Refining an antibody Fv against an ankyrin repeat-containing protein

The starting design is an antibody Fv that sits across several helices and an adjoining loop of an ankyrin repeat-containing protein from Bdellovibrionota, with VH making most of the contact. Every structure and outcome here is a computer prediction, and nothing has been measured in an assay.

The target sequence, possibly one domain of the protein, is: MSAGDWKDLFRAVQENNLPMVKYHVDAAVDLDYQHPEILTTPLVEAIKQGHDEIAIYLINSGASLTVRSELEGLLPLEAAKKWQRQGLKLLILENGGGKKGSSLSRWLDRLLPF

The starting design is: VH: EVQLVESGGGLVQPGKSLKLSCEASGFTIIFHEMHWVRQAPGRGLESVAYISPLRGETKYADAVKGRFTVSRDNAKNLLFLQMNILKSEDTAMYYCARLHRKRMYWGQGTMVTVSS VL: DIQMTQSPSSLPASLGDRVTINCQASQDISINLNWYQQKPGKAPKLLIYYANKLKDGVPSRFSGSGSGRDSSFTISSLESEDIGSYYCQQIKEVLLTFGPGTKLEIK

In silico complex, binder last:
Amino acid sequence: MSAGDWKDLFRAVQENNLPMVKYHVDAAVDLDYQHPEILTTPLVEAIKQGHDEIAIYLINSGASLTVRSELEGLLPLEAAKKWQRQGLKLLILENGGGKKGSSLSRWLDRLLPF
Amino acid sequence: EVQLVESGGGLVQPGKSLKLSCEASGFTIIFHEMHWVRQAPGRGLESVAYISPLRGETKYADAVKGRFTVSRDNAKNLLFLQMNILKSEDTAMYYCARLHRKRMYWGQGTMVTVSS
Amino acid sequence: DIQMTQSPSSLPASLGDRVTINCQASQDISINLNWYQQKPGKAPKLLIYYANKLKDGVPSRFSGSGSGRDSSFTISSLESEDIGSYYCQQIKEVLLTFGPGTKLEIK
Repeated sequence: MSAGDWKDLFRAVQENNLPMVKYHVDAAVDLDYQHPEILTTPLVEAIKQGHDEIAIYLINSGASLTVRSELEGLLPLEAAKKWQRQGLKLLILENGGGKKGSSLSRWLDRLLPF
Repeated sequence: EVQLVESGGGLVQPGKSLKLSCEASGFTIIFHEMHWVRQAPGRGLESVAYISPLRGETKYADAVKGRFTVSRDNAKNLLFLQMNILKSEDTAMYYCARLHRKRMYWGQGTMVTVSS
Repeated sequence: DIQMTQSPSSLPASLGDRVTINCQASQDISINLNWYQQKPGKAPKLLIYYANKLKDGVPSRFSGSGSGRDSSFTISSLESEDIGSYYCQQIKEVLLTFGPGTKLEIK
């Protein structure tokens, strides 16, 4: 098993294997990559699977809060809401994870003057 | 705004105890790895204690193991360092710190002096 | 624990010099390394994180490089405000240990 292999990282996320996730993240794997055969990020997958410790670790290690999963069609905040992960929702919000939606909301406000 | 404010330092005699506090604002302490780091006068930086996100697993430097305890009050967003059986070599500025997205965020520190 | 060493321990330099400080880890830390500047009486200030990423607001004359066990920190042209102590720190695993420091002085 090679450190920094993205598919091995993704498998470790699915298996709720935090030590192996740390092993691959320590090798500076791209946390925001979406492999063409998988079409989602490790972070959105961790949220979907309810693996809160892994999701927290990924967020705290620099995983993007603004990359939308192609498979799920969801930002990390939206995934946390959909799968009812209240702690992750709070963590994502304190890291500005709703800002892309806020920017869009402000843009829409200019198009709809009231 | 993220802030860390340490308190509870002071002058104590060897063998006595002292409890340091760190008030965190701008983030929720339970979701973050938190650290105590110290610096003796004229010396380098030394990590002292660690507490993990969520489960609160702890780790200590060998020099303080068995004497120091890190803990937190998640409802009040506070981090603590209980320091027992203090020695003169524990004299240092003590910093509360958070590692987040590969960056260490520091408080301004609280000074502990252990002297007869 | 991962032990960190730094060289040199003291570095006299002239204004305008290119300054390099080296850091070694006792095991492979990949790019999990930060660099700090500390002025007398002040808390450490983060300059470089993740081996080579410049923190916002830090002048571009500061840079970092390296991976694995060996890393370096460079000031391309020393300015008088750069006097102070410099520390590397591994951020791979707890406890997050520091190098012993390098004291940078003007000749």

Residues are numbered sequentially along each chain, not by an antibody scheme. In the first VH loop, T28 and H32 hydrogen-bond to target E94, and F31 rests on target G87 and L91. In the second, VH P53 and L54 cover target I56, while VH R55 forms a salt bridge with target E53. In the third, VH H100 and R101 gather around target N60. VL meets the target near D26 and A28. Each round is compared with the parent sequence, the best design up to that point.

Round 1 tries VH F27K and F31I. VH F27 only grazes target E94, whereas VH F31 lies against target G87 and L91 and hydrogen-bonds through its backbone to target N60. The variant comes out far behind in the prediction, with no reliable placement on the target. Isoleucine may cover that patch less well than a flat ring, though the lysine could be equally responsible.

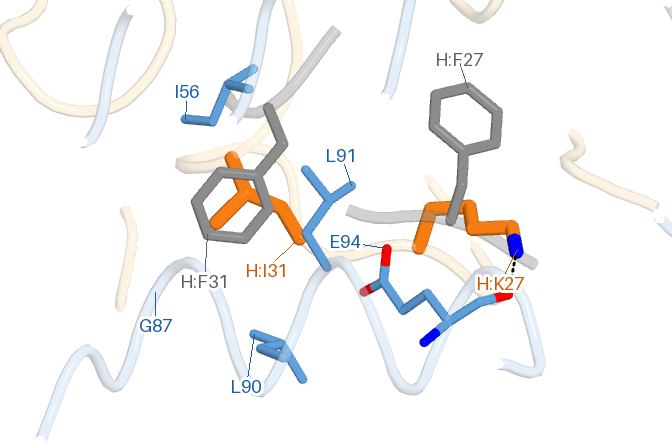
VH F31I and F27K near target G87, L90, L91 and E94, with old side chains in gray, new ones in orange and target residues in blue. Throughout, dashed lines are the polar contacts of just the one model drawn; a bond that most other predictions lack is treated as absent in the text.

Round 2 combines VH R101Q with VL N32Y. VH R101 hydrogen-bonds to the backbone of target I59, G62 and A63, and its own backbone bonds to target N60. VL N32 bonds to the backbone of target D26. The pair ranks worse than the parent sequence. The tyrosine bonds to the backbone of target V25 and D26, but the Fv shifts and loses contacts at target S61, A28 and D26. Glutamine keeps the backbone link to N60 and drops the arginine's other bonds, probably because it is shorter and has fewer donors.

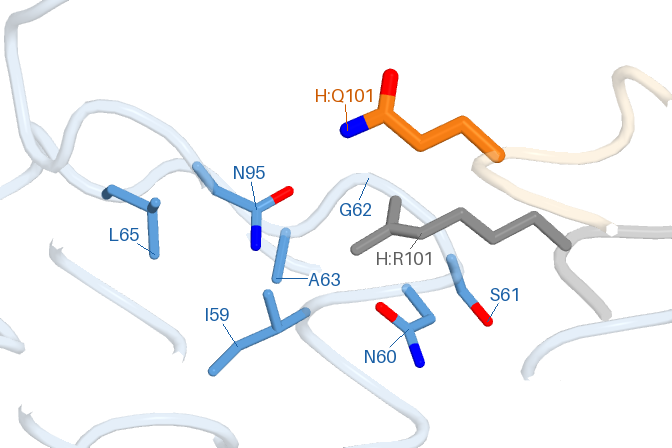
VH R101Q beside target I59, N60, G62 and A63.

Round 3 makes VH T28K and H100R. The threonine hydrogen-bonds to target E94, and the histidine to target N60 and N95. This design is predicted to bind much more weakly, and no dependable pose emerges. Long, charged side chains may fit poorly where compact ones made close bonds.

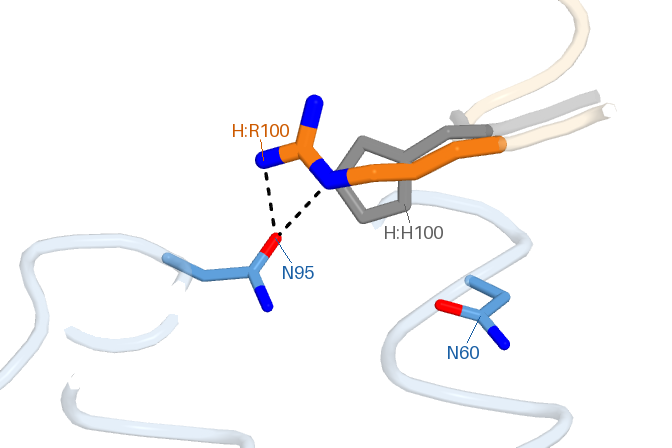
VH H100R beside target N60 and N95.

In round 4, VH H32R replaces a hydrogen-bond partner of target E94, and VL Y50N replaces a ring that brushes target V25 and A28. The result is inferior by the score. The arginine forms a salt bridge with E94, while the asparagine makes no lasting contact. A new charge pair evidently does not guarantee a gain, perhaps because both charges must give up water, or because the tyrosine is missed.

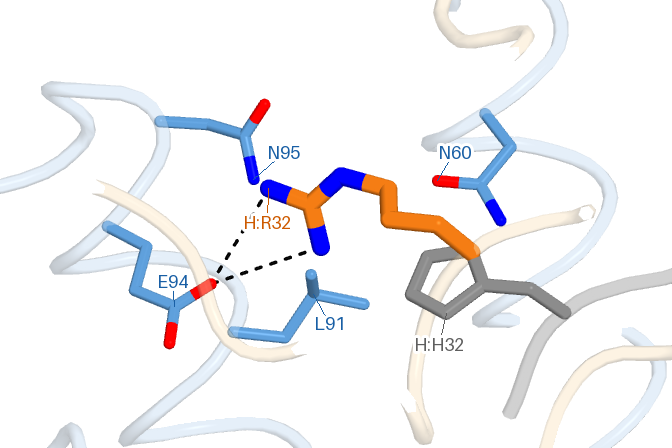
VH H32R among target N60, L91, E94 and N95.

Round 5 pairs VH F27T, at the fringe of target E94, with VH R101D, at the arginine that bonds to the target backbone from I59 to A63. It comes out behind in the prediction. The threonine gains a hydrogen bond to E94, and salt bridges appear from VH R98 to target E94 and from VH K102 to target D26. Aspartate, however, cannot donate hydrogen bonds as arginine does, and that loss may outweigh the additions.

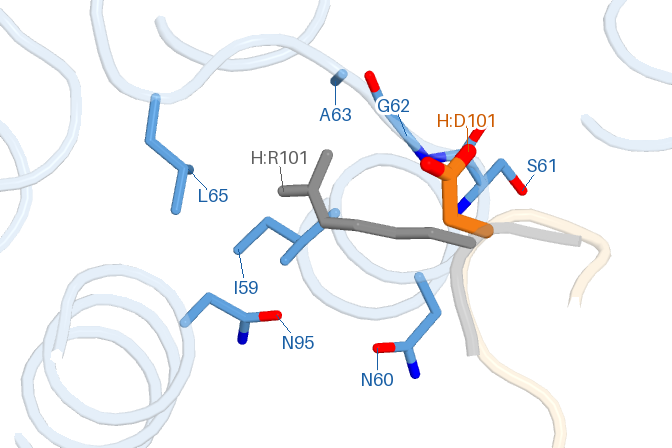
VH R101D beside target I59, N60, S61, G62 and A63.

Round 6 turns to VL with S30W and K92E. The serine skims target D26, A27 and A28, and the lysine leans on target D26. The design ranks far worse and has no convincing pose. Glutamate could repel D26, and tryptophan could crowd this edge of the interface.

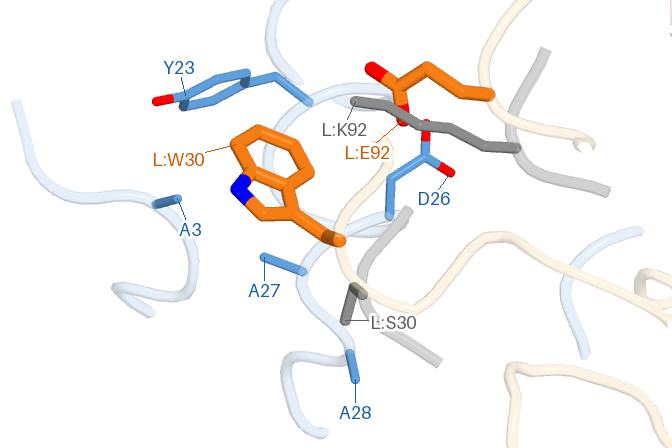
VL S30W and K92E near target D26, A27 and A28.

Round 7 tests VH F27H and R101Y, again changing the light contact with target E94 and the bonds to target I59, G62 and A63. The variant is predicted to bind more weakly. Histidine still only grazes E94. Tyrosine lies against target N60 and G62 and keeps the backbone link to N60, but the other bonds vanish, suggesting that bulk cannot replace arginine's donors.

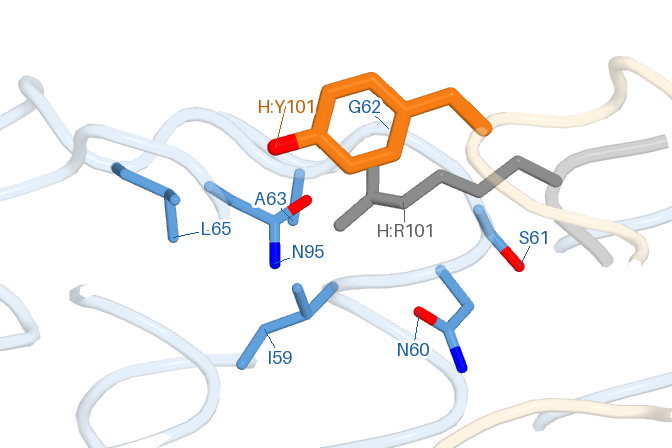
VH R101Y beside target I59, N60, G62 and A63.

Round 8 introduces VH H100F and M104F. The histidine hydrogen-bonds to target N60 and N95, and the methionine has no regular contact with the target. This pair ranks better and becomes the parent sequence. VH F100 now packs against both asparagines, while VH F104 stays off the target. The gain comes despite losing the histidine's bonds, along with those from VH H32 to target E94 and VH R101 to target G62. A snug ring may be worth more here than polar bonds, although VH F104 could help by supporting the loop.

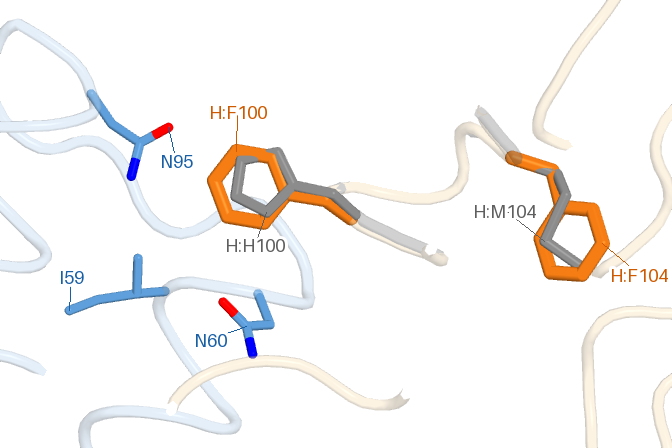
VH H100F and M104F, with target I59, N60 and N95.

Round 9 applies VH F100E and R101D, replacing the ring on target N60 and N95 and the arginine bonded to target I59 and A63. The design is far inferior by the score, with no trustworthy pose. Two acids remove both packing and donors, and are probably unwelcome near backbone oxygens and target E94.

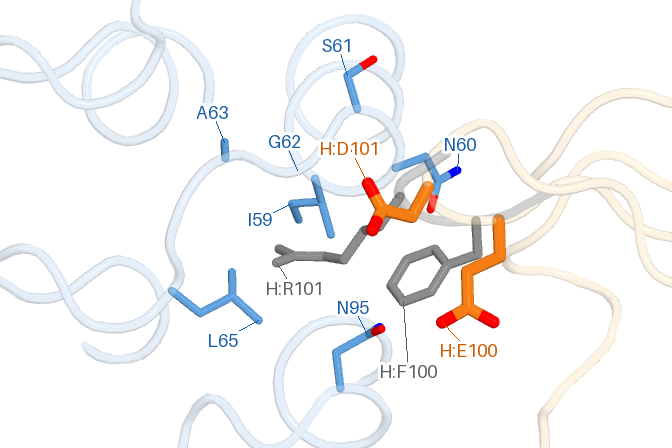
VH F100E and R101D near target I59, N60, A63 and N95.

Round 10 changes the same ring and arginine through VH F100D and R101H. It falls far behind in the prediction and likewise finds no settled position. Aspartate offers little packing surface, and histidine probably lacks the reach to bond with the target loop.

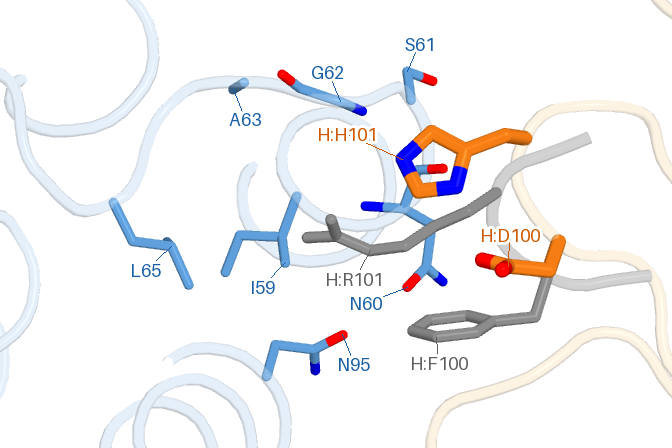
VH F100D and R101H near target I59, N60, A63 and N95.

Round 11 brings VH F27V and H32G. In the parent sequence both make only glancing contacts, F27 with target E94 and H32 with target N60, L91 and E94. The variant ranks much worse, and its placement is uncertain. Such faint contacts do not explain the drop. These side chains may instead help hold their loop in shape, and glycine would loosen it.

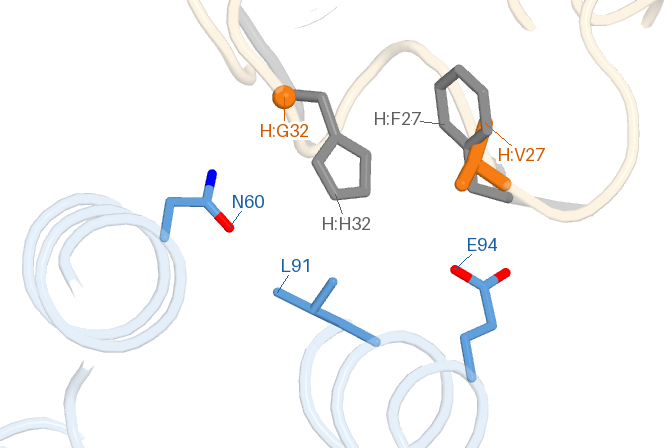
VH H32G and F27V near target N60, L91 and E94, with the variant overlaid on the parent's pose.

Round 12 tries VH F27Q and L54Y. The phenylalanine brushes target E94, and the leucine nestles against target D52, E53 and I56. Weaker binding is predicted. Glutamine remains peripheral, and tyrosine keeps E53 and I56 but loses D52. VH P53 also leaves target I56, and VL N32 loses its bond to target D26, so the larger ring may be unsettling the fit.

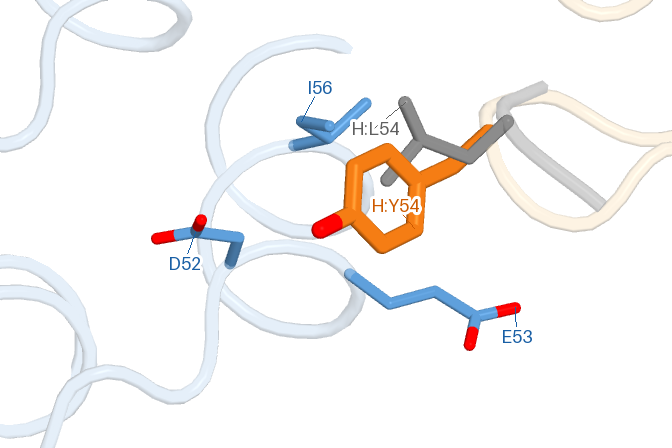
VH L54Y against target D52, E53 and I56.

Round 13 combines VH L54I and R101Y, changing the contact with target D52, E53 and I56 and the bonds to target I59 and A63. The outcome is far inferior by the score. Isoleucine retains only I56, and tyrosine loses those bonds. The Fv moves and picks up target L104, L108, D109 and L112, but these new contacts apparently do not compensate.

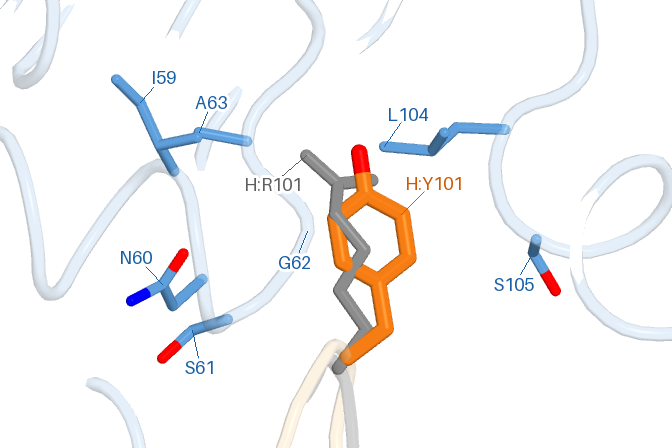
VH R101Y near target N60, G62 and L104, with the parent Fv overlaid on the variant's pose.

Round 14 makes VH H32Y and R55K. The histidine lightly touches target N60, L91 and E94, and the arginine forms a salt bridge with target E53. The design is predicted to bind more tightly, and both changes are carried forward. Lysine preserves the salt bridge, while tyrosine packs against L91 and hydrogen-bonds to target E94 and N95. Bonds from VH F31 to target N60 and from VL N32 to target D26 disappear. A ring with a polar tip suits this mixed surface and is the likelier source of the gain, though it is not tested alone.

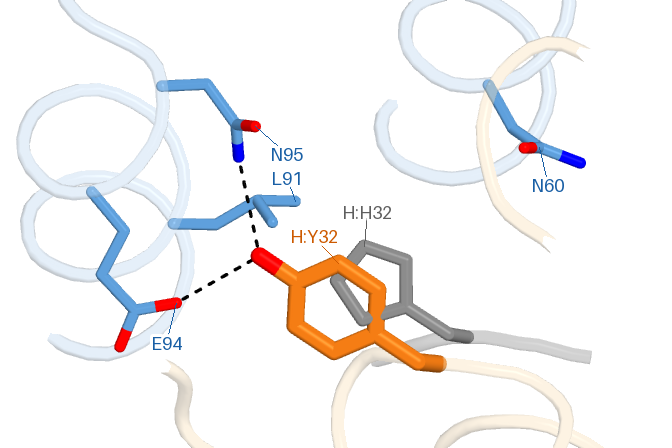
VH H32Y among target N60, L91, E94 and N95.

Round 15 pairs VH E33D with VL I31K. The glutamate just reaches target N60, and the isoleucine by now has no consistent contact. The variant comes out ahead in the prediction and becomes the parent sequence. Neither new side chain gains a contact, but VH K102, VL Y49 and VL Y50 now engage target F114. The benefit seems indirect, and how the changes bring it about is unclear.

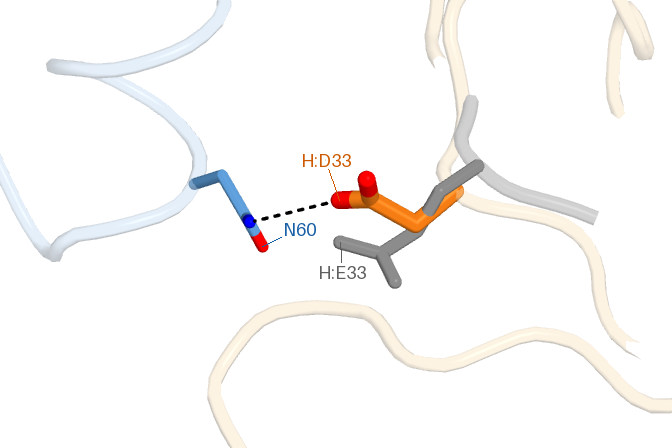
VH E33D near target N60.

Round 16 tests VH L54E and F100I. The leucine covers target D52, E53 and I56, and the phenylalanine covers target I59, N60 and N95. The pair ranks far worse. Glutamate keeps only I56, plausibly repelled by the two acids, and the smaller isoleucine no longer packs against I59.

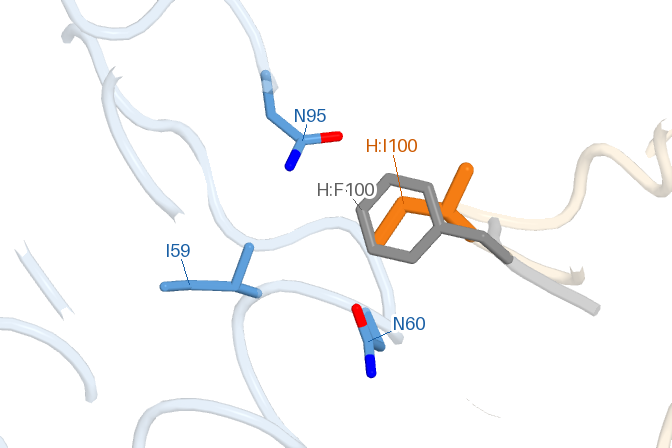
VH F100I beside target I59, N60 and N95.

The best design overall comes from round 15 and ranks far better than the start, with a confidently predicted interface. It carries VH H32Y, E33D, R55K, H100F and M104F, together with VL I31K.

Its sequence is: VH: EVQLVESGGGLVQPGKSLKLSCEASGFTIIFYDMHWVRQAPGRGLESVAYISPLKGETKYADAVKGRFTVSRDNAKNLLFLQMNILKSEDTAMYYCARLFRKRFYWGQGTMVTVSS VL: DIQMTQSPSSLPASLGDRVTINCQASQDISKNLNWYQQKPGKAPKLLIYYANKLKDGVPSRFSGSGSGRDSSFTISSLESEDIGSYYCQQIKEVLLTFGPGTKLEIK

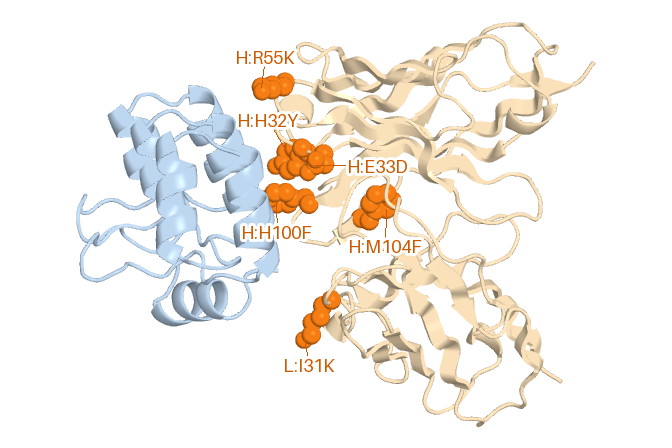
The final complex, with the target in pale blue, the Fv in pale orange and side chains that differ from the start as orange spheres.

Because every round changes two residues, preferences at single positions remain inferences. The predictions favor aromatic rings on the target's helices: VH F31 on target G87, L90 and L91, VH Y32 on L91 with bonds to E94 and N95, and VH F100 on I59, N60 and N95. They favor arginine at VH 101 to bond with the target backbone at I59 and A63, and a small polar residue, VH T28, at target E94. Around target E53 and I56, they favor VH P53 and L54 for packing and a positive charge at VH 55. VH K102 and R103 and VL Y49 and Y50 complete the interface at target F114, though that chain end may be mobile.

The predictions disfavor designs with acids at VH 54, 100 or 101 or VL 92, with arginine or glycine at VH 32, or with arginine or isoleucine at VH 100. Every variant replacing VH F27, L54 or R101 also falls behind, even though F27 hardly meets the target. Overall, the predictions favor close aromatic packing and preserved bonds to the target backbone over extra salt bridges.